A binder for the bacterial nucleoid-associated protein CBD38_00230 faces a chemically mixed site, where helices, strands and loops place greasy side chains beside polar and charged ones. It has to cover the nonpolar surface without leaving buried polar groups short of partners.

Target sequence: MADLKNIMAAAQRMQEGIKEAQDKLKQQRVDINVGANAVKLTMQGDYKIENLEIDASARQHPDLTKMIISAVNQGIEKVTDNQKKQILELAKDINMDDVTGGEDSSE

Starting nanobody (VHH): QVQLVESGGGLVQSGDSLRLSCTASGRISSNLLLGWYRQAPGKRRELVADIGDEDIPNYADSVKGRFTISRDNTKDTVYLQMNSLKPEDTAVYYCNAFYFGSAEEYWGKGTQVTVSS

Co-folded model of the target and the binder:
């Protein structure tokens, strides 16, 4: 009986930690600059593109599509790297929280 | 690492021609955009011309019809043939390489082109 309560409390803390990490990711931003400022992109931590600017001089560039693809792929790579770091930090926090018994309320 | 080696700058008179060249050395890969930018005293650096793997050149309006960019696909070398030079073409000309896959960008040290009237 005590083991079941401890397991359920640990599961709840893990679920709350995952939600908090997801919220942090949505607040993160990466900025990408391609082709000497020809294409600028801002990507959120959940991969949503917040802003895309194409310099006026680049609007008719024959390789514009390649520049945009490069910016998007670079943003995805940086956001993915940030997610990997967040997962590692979450794993550390869960291990420390095991001894507290889930005292803190969910945020 | 990529290094850009530029040559061909100098002092010429209005109406003359110059040919600039730039070779991207070091790690060679495909899928790149090579080109030339220039910066005159007191002005921002501006695109002059560039050319990608598909060999479709792109020119600034101020040089269209006078300058020709070309690429040697076997050597990752870009050339800028500058004809009918004008005093307003006076600037430091920089070679630029942009790699689409890695999004890496490299600049040369620049070469001075001076056009006297």
């Amino acid at each position: 009986m005590a083991d079941l309560k401890n397991i359920m409390a640990a599961a709840q803390r893990m679920q709350e930690g995952i939600k908090e990490a997801q919220d942090k990711l949505k607040q993160q931003r990466v900025d990408i600059n391609v082709g000497a400022n020809a294409v600028k992109l801002t990507m959120q931590g959940d991969y949503k593109i917040e802003n895309l600017e194409i310099d006026a001089s680049a609007r008719q560039h024959p390789d514009l599509t390649k520049m945009i693809i490069s910016a998007v792929n670079q943003g995805i790579e940086k956001v993915t790297d940030n997610q990997k770091k967040q997962i590692l930090e979450l794993a550390k926090d869960i291990n420390m929280d095991d001894v507290t018994g889930g005292e803190d309320s969910s945020e | 690492q990529v290094q850009l080696v530029e040559s061909g700058g100098g002092l010429v008179q209005s109406g003359d021609s110059l040919r600039l060249s730039c070779t991207a050395s070091g790690r060679i890969s495909s899928n790149l955009l090579l080109g030339w930018y220039r910066q005159a005293p007191g002005k921002r650096r501006e695109l002059v011309a560039d050319i990608g793997d598909e060999d479709i050149p792109n020119y600034a309006d101020s040089v269209k019809g006078r300058f020709t960019i070309s690429r040697d696909n076997t050597k990752d070398t870009v050339y800028l043939q500058m004809n009918s030079l004008k005093p307003e073409d006076t600037a430091v000309y920089y070679c630029n390489a942009f790699y689409f896959g890695s999004a890496e960008e490299y600049w040369g040290k620049g070469t001075q082109v001076t056009v006297s009237s």

Numbering runs sequentially along each chain, with no antibody scheme, and CDR1 to CDR3 are the binder's variable loops. Every structure and binding outcome here comes from computation, not measurement. Each variant modifies the current lead, the best design so far, and is compared with it.

## Variant 1

In the binder, Asp50 of CDR2 packs against and hydrogen-bonds to target His61. In CDR3, Phe98 touches target Val34, and Glu105 hydrogen-bonds to the backbone of target Ala36. Is predicted binding lower or higher after Asp50 to Pro, Phe98 to Tyr and Glu105 to Val?

Result: Far lower, with no reliable modelled pose. Neither proline nor valine can keep those side-chain hydrogen bonds, which may contribute. The starting design remains the lead.

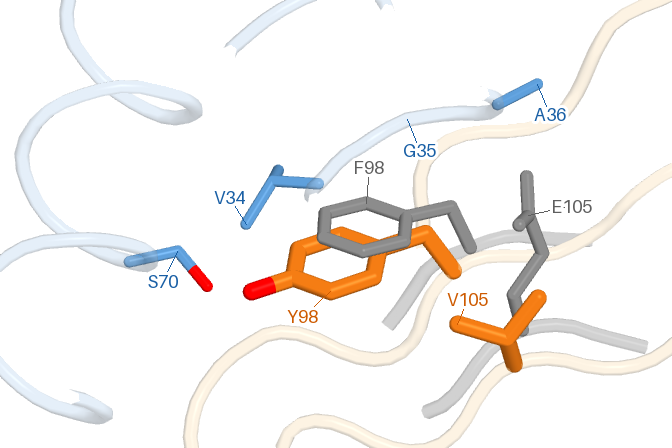
Phe98 to Tyr and Glu105 to Val, overlaid on the earlier pose near target Val34, Gly35 and Ala36, with old side chains gray, new ones orange and target residues blue. The close-ups each come from a single predicted structure, whose polar contacts are dashed; the text counts only contacts that most of the models share.

## Variant 2

Binder Asn58, in CDR2, rests against His61 and Pro62 in a target loop. If you tried Asn58 to Phe, what predicted outcome would you anticipate?

Result: An improvement. Phe58 keeps both contacts and adds target Gln60. A broad aromatic face probably covers the histidine and proline rings better than a small polar amide. This becomes the current lead.

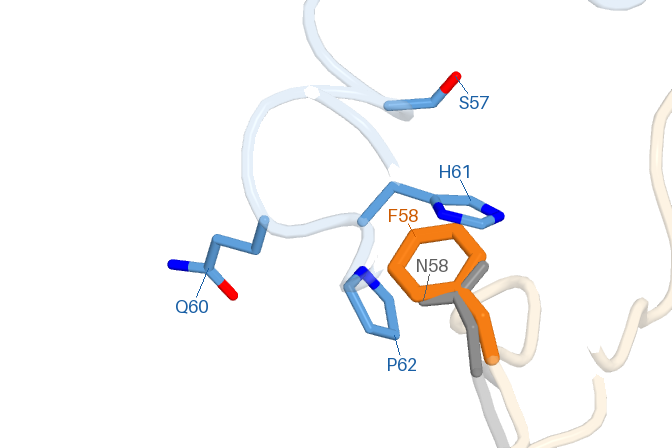
Asn58 to Phe beside target Gln60, His61 and Pro62.

## Variant 3

Binder Ala103, in CDR3, touches Gln74 on a target helix. Is the Ala103 to Leu variant worth pursuing?

Result: No, it is predicted to bind worse. Leu103 reaches target Ser70, Asn73 and Gln74, and binder Tyr37 gains target Gly35. However, binder Leu33 loses target His61, and binder Phe100 loses its backbone hydrogen bond to target Ser70. Extra bulk against this polar patch seems to shift the binder, so Ala103 stays.

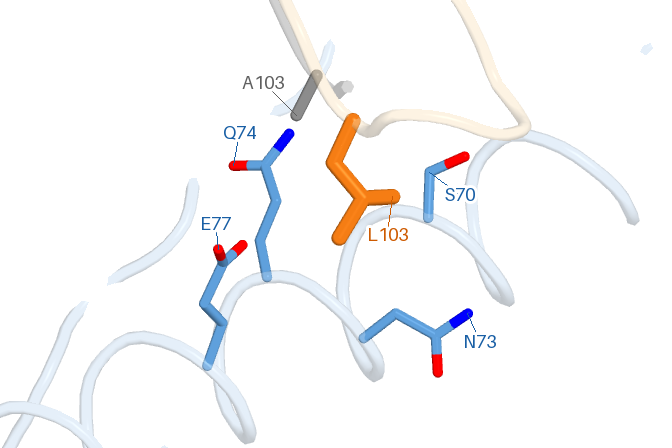
Ala103 to Leu near target Ser70, Asn73 and Gln74.

## Variant 4

Binder Asp50 bonds to target His61, Phe58 covers target Gln60 to Pro62, and Glu105 now only grazes target Gly35 and Ala36. Would Asp50 to Pro, Phe58 to Thr and Glu105 to Met be an upgrade?

Result: No, a large predicted downgrade, with no dependable pose. Removing both a hydrogen bond and an aromatic ring from the same target loop is a plausible cause. The lead is unchanged.

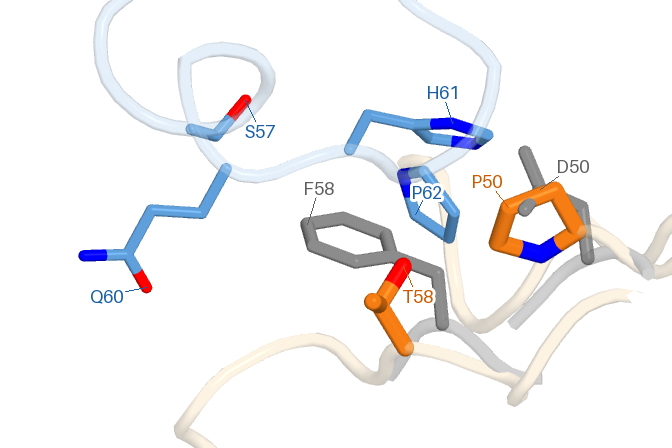
Phe58 to Thr and Asp50 to Pro, overlaid on the earlier pose near target Gln60, His61 and Pro62.

## Variant 5

Binder Asn31, in CDR1, makes only glancing contact with target Lys66. Does Asn31 to Asp make this a weaker binder?

Result: Not weaker, just about equivalent in the prediction. Asp31 forms a salt bridge with Lys66, but such a pairing may only repay the cost of drawing two charges away from water. The lead keeps Asn31.

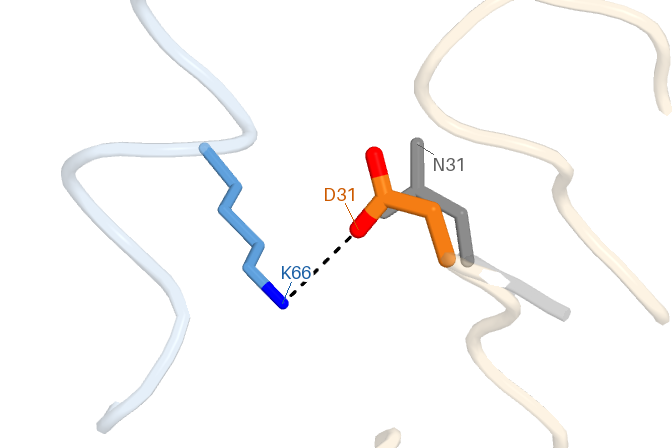
Asn31 to Asp beside target Lys66.

## Variant 6

Binder Leu33, in CDR1, leans on target His61. Ala103 meets target Gln74, and Glu105 brushes target Gly35 and Ala36. Is there any binding penalty from Leu33 to Met, Ala103 to Met and Glu105 to Arg?

Result: Yes, a heavy predicted penalty, and the variant is dropped. Without a trustworthy pose, the effects of longer side chains and a reversed charge cannot be separated.

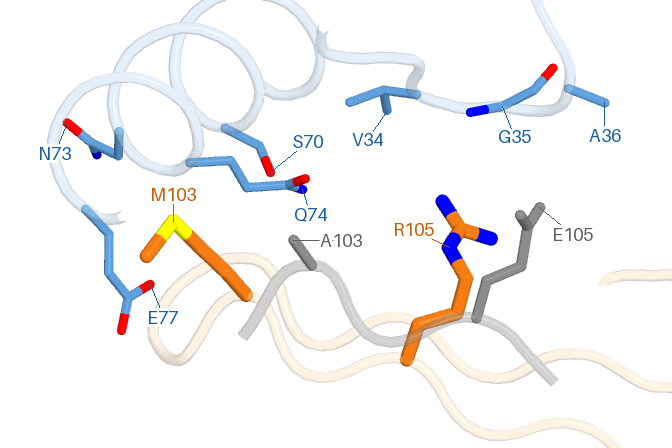
Ala103 to Met and Glu105 to Arg near target Val34, Ala36, Ser70 and Gln74.

## Variant 7

In the current lead, Leu33 touches target His61, Phe98 lies against target Val34 and Ser70, and Ala103 meets target Gln74. Is predicted binding lower or higher after Leu33 to Tyr, Phe98 to Leu and Ala103 to Ser?

Result: Much lower, and the lead stands. Tyrosine could crowd His61, but the model finds no convincing pose, and this variant alone cannot identify the cause.

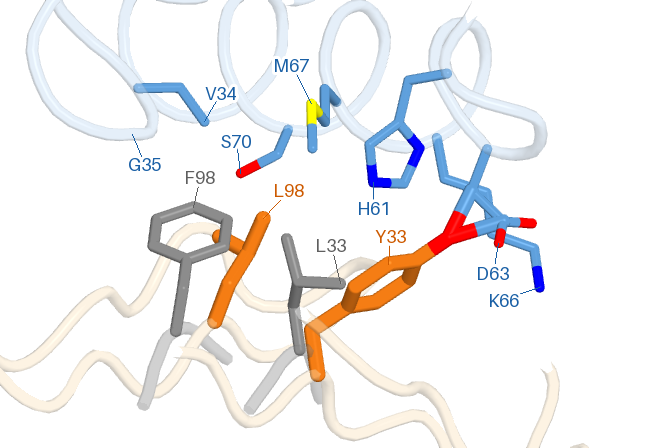
Leu33 to Tyr and Phe98 to Leu near target Val34, His61, Met67 and Ser70.

## Variant 8

Binder Leu33 and Phe58 both contact target His61, while Ala103 sits against target Gln74. What would you expect from Leu33 to His, Phe58 to Gln and Ala103 to Leu?

Result: A steep predicted decline, with no credible pose. Leu103 is already unfavorable alone, and making two nonpolar contacts with His61 more polar may add to the damage. None is kept.

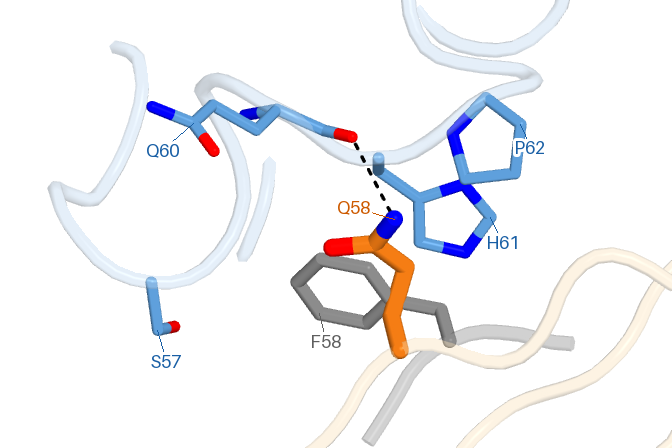
Phe58 to Gln beside target Gln60, His61 and Pro62.

## Variant 9

Binder Gly52, in CDR2, hardly reaches target Asp63. Phe58 covers target Gln60 to Pro62, and Ala103 touches target Gln74. Is a variant with Gly52 to Asn, Phe58 to Leu and Ala103 to Ile worth pursuing?

Result: No, it is predicted to bind far worse, and its placement is uncertain. Leucine lacks phenylalanine's flat face and isoleucine adds bulk at 103, though neither is shown to be responsible.

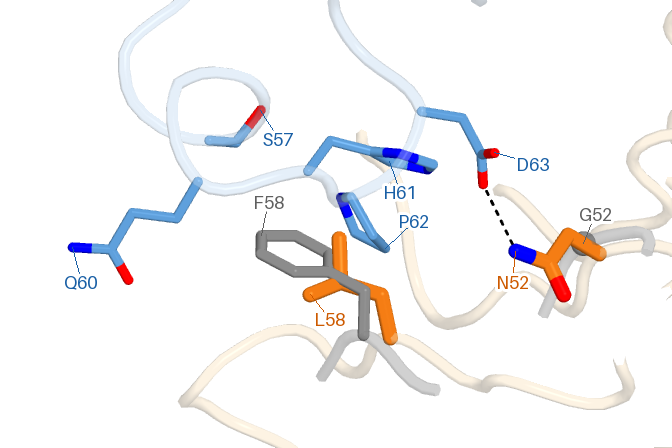
Phe58 to Leu and Gly52 to Asn near target His61, Pro62 and Asp63.

## Variant 10

Binder Asn31 grazes target Lys66, while Leu33 and Phe58 rest on the target's His61 loop. Suppose someone swapped in Asn31 to Leu, Leu33 to Gly and Phe58 to Thr. Would that be an upgrade?

Result: No, a severe predicted downgrade, without a reliable pose. Glycine and threonine remove much of the surface that covers His61, a likely liability. The lead stays.

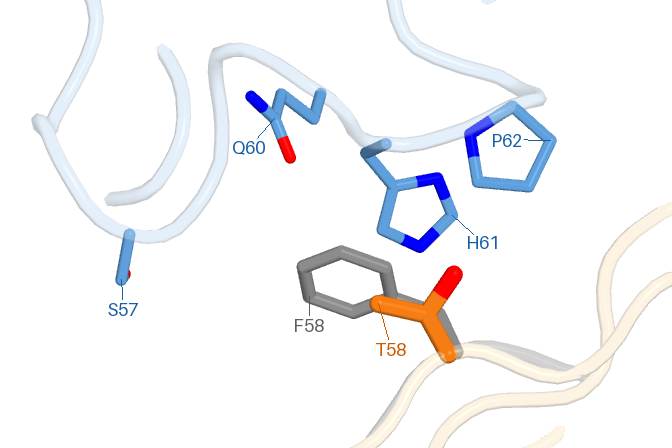
Phe58 to Thr, overlaid on the earlier pose near target Gln60, His61 and Pro62.

## Variant 11

Binder Gly52 still skims target Asp63, Phe58 lies over the target's His61 loop, and Ala103 meets target Gln74. Do Gly52 to Asn, Phe58 to Leu and Ala103 to Arg weaken the binder?

Result: Yes, greatly, according to the prediction, and no clear pose emerges. Variant 9 shares Asn52 and Leu58, so that pair may be at fault, or both large residues at 103 may fit badly. The variant is set aside.

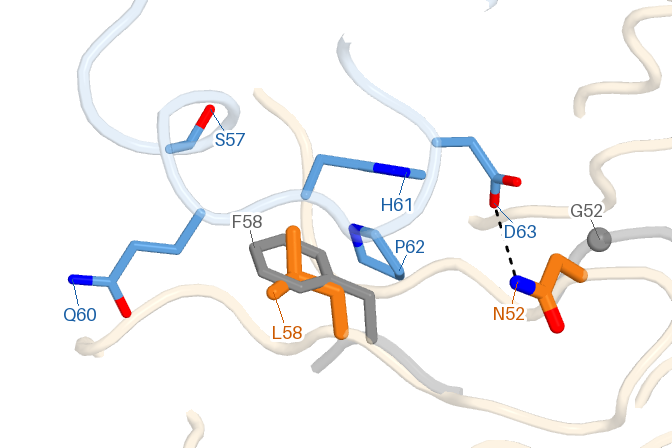
Phe58 to Leu and Gly52 to Asn beside target Gln60, His61, Pro62 and Asp63.

## Variant 12

Binder Asp50 hydrogen-bonds to target His61, Phe58 packs against the same loop, and Ala103 touches target Gln74. Any penalty from Asp50 to Trp, Phe58 to Tyr and Ala103 to Ser?

Result: Yes, a large predicted one, with no dependable pose. Replacing a small hydrogen-bond partner with tryptophan is the most drastic change, but its blame is only a guess. The lead is unchanged.

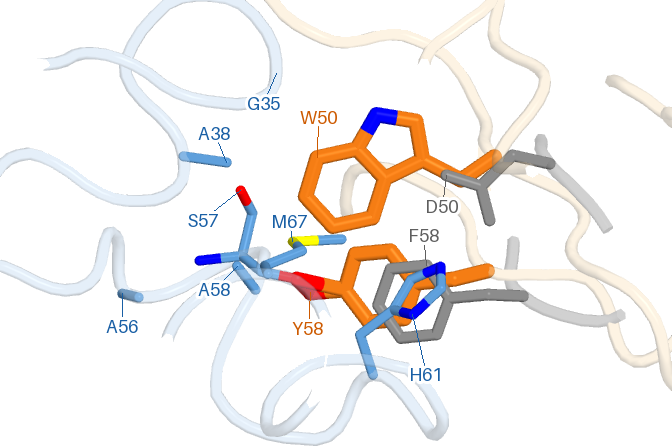
Phe58 to Tyr and Asp50 to Trp near target Ser57, His61 and Met67.

## Variant 13

In the binder's CDR3, Phe98 touches target Val34 and Ser70, Gly101 has no lasting target contact, and Ala103 meets target Gln74. Is predicted binding lower or higher after Phe98 to Leu, Gly101 to Asp and Ala103 to Ser?

Result: Higher, and all three enter the current lead. Leu98 packs against target Met67 and Ser70, while Asp101 stays out of steady contact. Ser103 touches target Ser70, hydrogen-bonds to target Asn73 and makes a backbone hydrogen bond with target Gln74. A small hydroxyl plausibly suits this polar helix face, though no substitution is tested alone.

Elsewhere, binder Asn31 gains a hydrogen bond to target Lys66, Leu33 reaches target Met67, and Tyr37 reaches target Gly35. Binder Ile56 leaves target Pro62, and Phe100 loses its bond to target Ser70. Variant 7 also carries Leu98 and Ser103, which suggests that Tyr33 hurts there, that Asp101 helps here, or both.

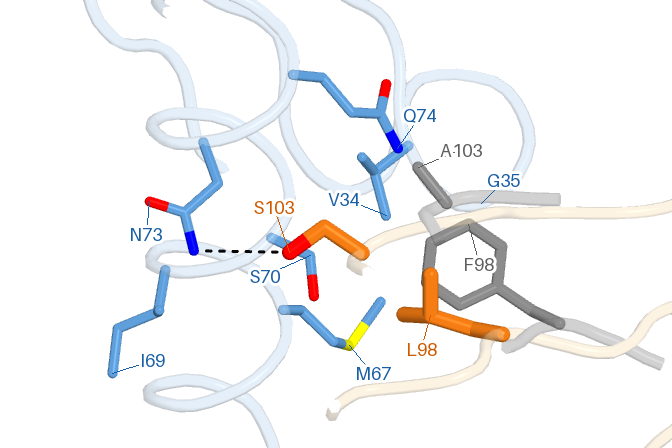
Phe98 to Leu and Ala103 to Ser near target Met67, Ser70, Asn73 and Gln74.

## Variant 14

Binder Phe58 covers target Gln60 to Pro62, Ser103 bonds to target Asn73 and Gln74, and Glu105 now hydrogen-bonds to the backbone of target Gly35. What would you anticipate from Phe58 to His, Ser103 to Arg and Glu105 to Trp?

Result: A sharp predicted decline, with no trustworthy pose. Three separate contact patches change at once, so the cause is unresolved. The lead stands.

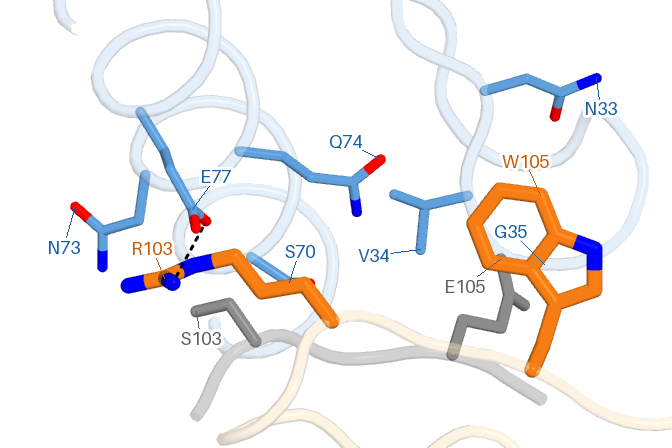
Ser103 to Arg and Glu105 to Trp near target Gly35, Asn73 and Gln74.

## Variant 15

Binder Asp50 both touches and hydrogen-bonds to target His61. Is Asp50 to Pro, on its own, worth pursuing?

Result: No, it is predicted to bind worse. Pro50 still touches His61 but cannot make the bond. Binder Leu33 gains target Asp63 and Ile56 regains target Pro62, yet Phe100 loses target Asp63, and the hydrogen bonds from binder Tyr37 and Ser103 to target Gly35 and Asn73 disappear. Aspartate probably helps position the whole interface, although proline's backbone rigidity may also matter. Asp50 stays.

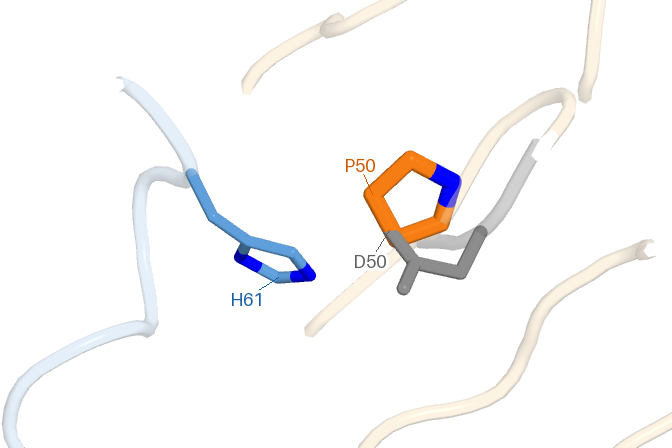
Asp50 to Pro beside target His61.

## Variant 16

Binder Ser103 sits against target Ser70 and bonds to target Asn73 and Gln74. Would Ser103 to Gln be an upgrade?

Result: No, a predicted downgrade. Gln103 touches all three and keeps the backbone bond with Gln74, but loses the bond to Asn73. Binder Leu98 trades target Met67 and Ser70 for Val34, and binder Leu33 also leaves Met67. Like leucine earlier, glutamine seems too large here, even though it is polar. Ser103 stays.

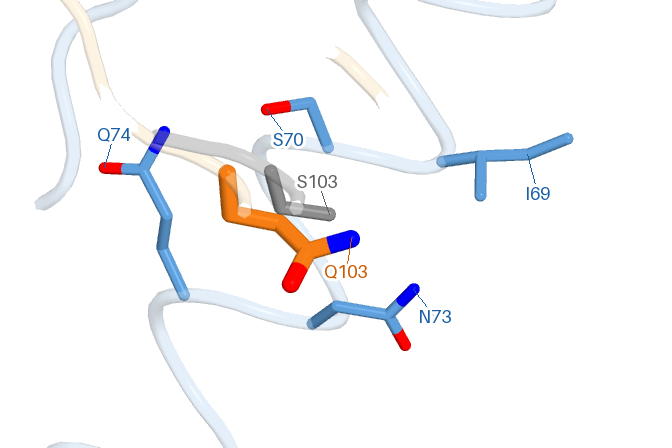
Ser103 to Gln near target Ser70, Asn73 and Gln74.

## Variant 17

Binder Gly52 grazes target Asp63, Phe100 in CDR3 spans target Asp63, Lys66 and Met67, and Glu105 bonds to the backbone of target Gly35. Do Gly52 to Thr, Phe100 to Val and Glu105 to His make a weaker binder?

Result: Yes, far weaker in the prediction, with no convincing pose. Valine probably cannot cover the surface that the phenyl ring does, but the other substitutions may contribute. None is kept.

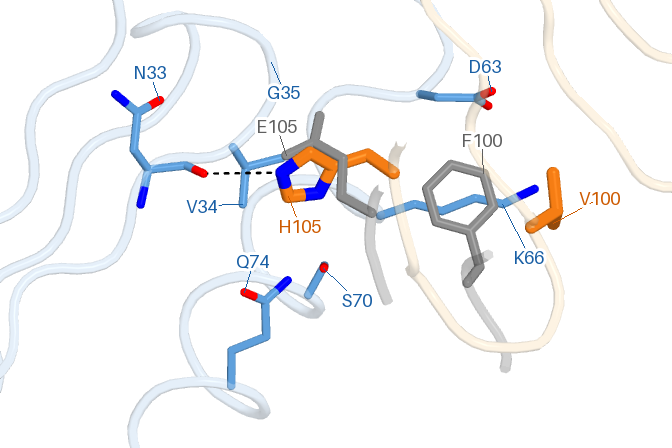
Phe100 to Val and Glu105 to His near target Gly35, Asp63 and Lys66.

## Variant 18

Binder Ser102, in CDR3, has no persistent contact with the target. Any binding penalty from Ser102 to Glu?

Result: Essentially none is predicted, and no bonus either. Glu102 also finds no steady partner, presumably facing water. Binder Leu33 and Leu98 lose target Met67, and Leu98 loses target Ser70, so the contacts do not fully explain the tie. The lead keeps Ser102.

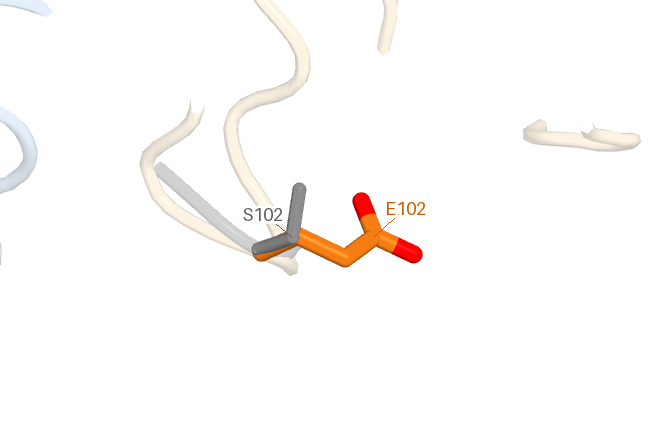
Ser102 to Glu, with no target residue close enough to be drawn.

## Variant 19

Binder Asn31 now hydrogen-bonds to target Lys66, Gly52 skims target Asp63, and Leu98 rests on target Met67 and Ser70. Is predicted binding lower or higher after Asn31 to Asp, Gly52 to Ser and Leu98 to Met?

Result: Higher, and all three are carried forward. Asp31 packs against Lys66 and forms a salt bridge with it, while Ser52 still only brushes Asp63. Met98 contacts both Val34 and Met67 of the target, perhaps because its flexible chain can span these nonpolar residues. Binder Leu33 loses target Met67, and Tyr37 loses its hydrogen bond to target Gly35. Asp31 alone is neutral in an earlier lead, so the gain cannot simply be assigned to the salt bridge.

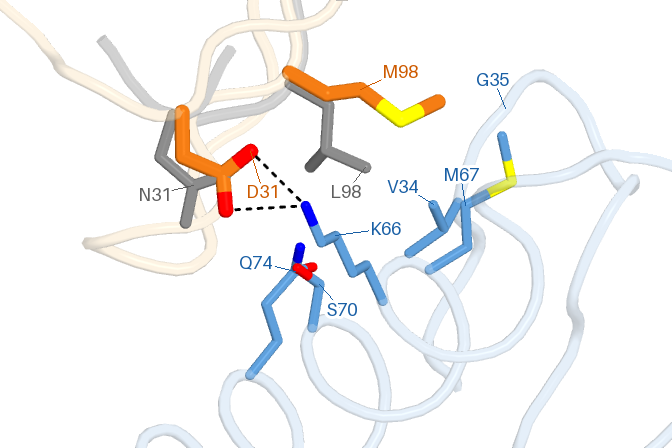
Leu98 to Met and Asn31 to Asp near target Val34, Lys66 and Met67.

## The overall best design

Variant 19 is the overall best, with a confidently modelled interface and far better predicted binding than the start. It carries Asn31 to Asp, Gly52 to Ser, Asn58 to Phe, Phe98 to Met, Gly101 to Asp and Ala103 to Ser.

Final sequence: QVQLVESGGGLVQSGDSLRLSCTASGRISSDLLLGWYRQAPGKRRELVADISDEDIPFYADSVKGRFTISRDNTKDTVYLQMNSLKPEDTAVYYCNAMYFDSSEEYWGKGTQVTVSS

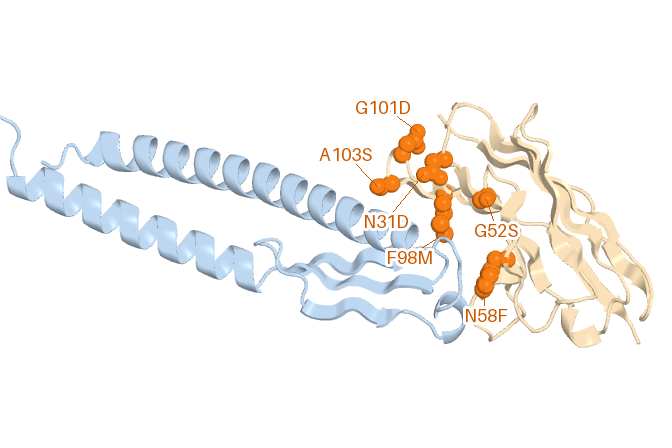
The whole final complex, with the target pale blue, the binder pale orange and side chains that differ from the start as orange spheres.

## What this target wants

At the target's His61 loop, the predictions favor phenylalanine at binder position 58 and a hydrogen-bonding aspartate at 50, each supported by a single substitution. Binder Leu33 completes that contact, though it is never changed alone.

Across the rest of the site, the favored design places binder Phe100 over target Asp63, Lys66 and Met67, and a flexible nonpolar residue at 98 against target Val34 and Met67. A small residue, preferably serine, suits position 103 beside target Ser70, Asn73 and Gln74. Binder Glu105 bonds to the backbone of target Gly35, while framework residues Tyr37, Arg45 and Trp107 surround target Ala36. Aspartate at 31 complements target Lys66, without a predicted benefit of its own.

The predictions argue against proline at 50 and larger side chains at 103, whether greasy or polar. They also urge caution at 33, 58, 100 and 105, since every combination that replaces the final design's residue at one of them fares far worse, although the individual causes remain uncertain.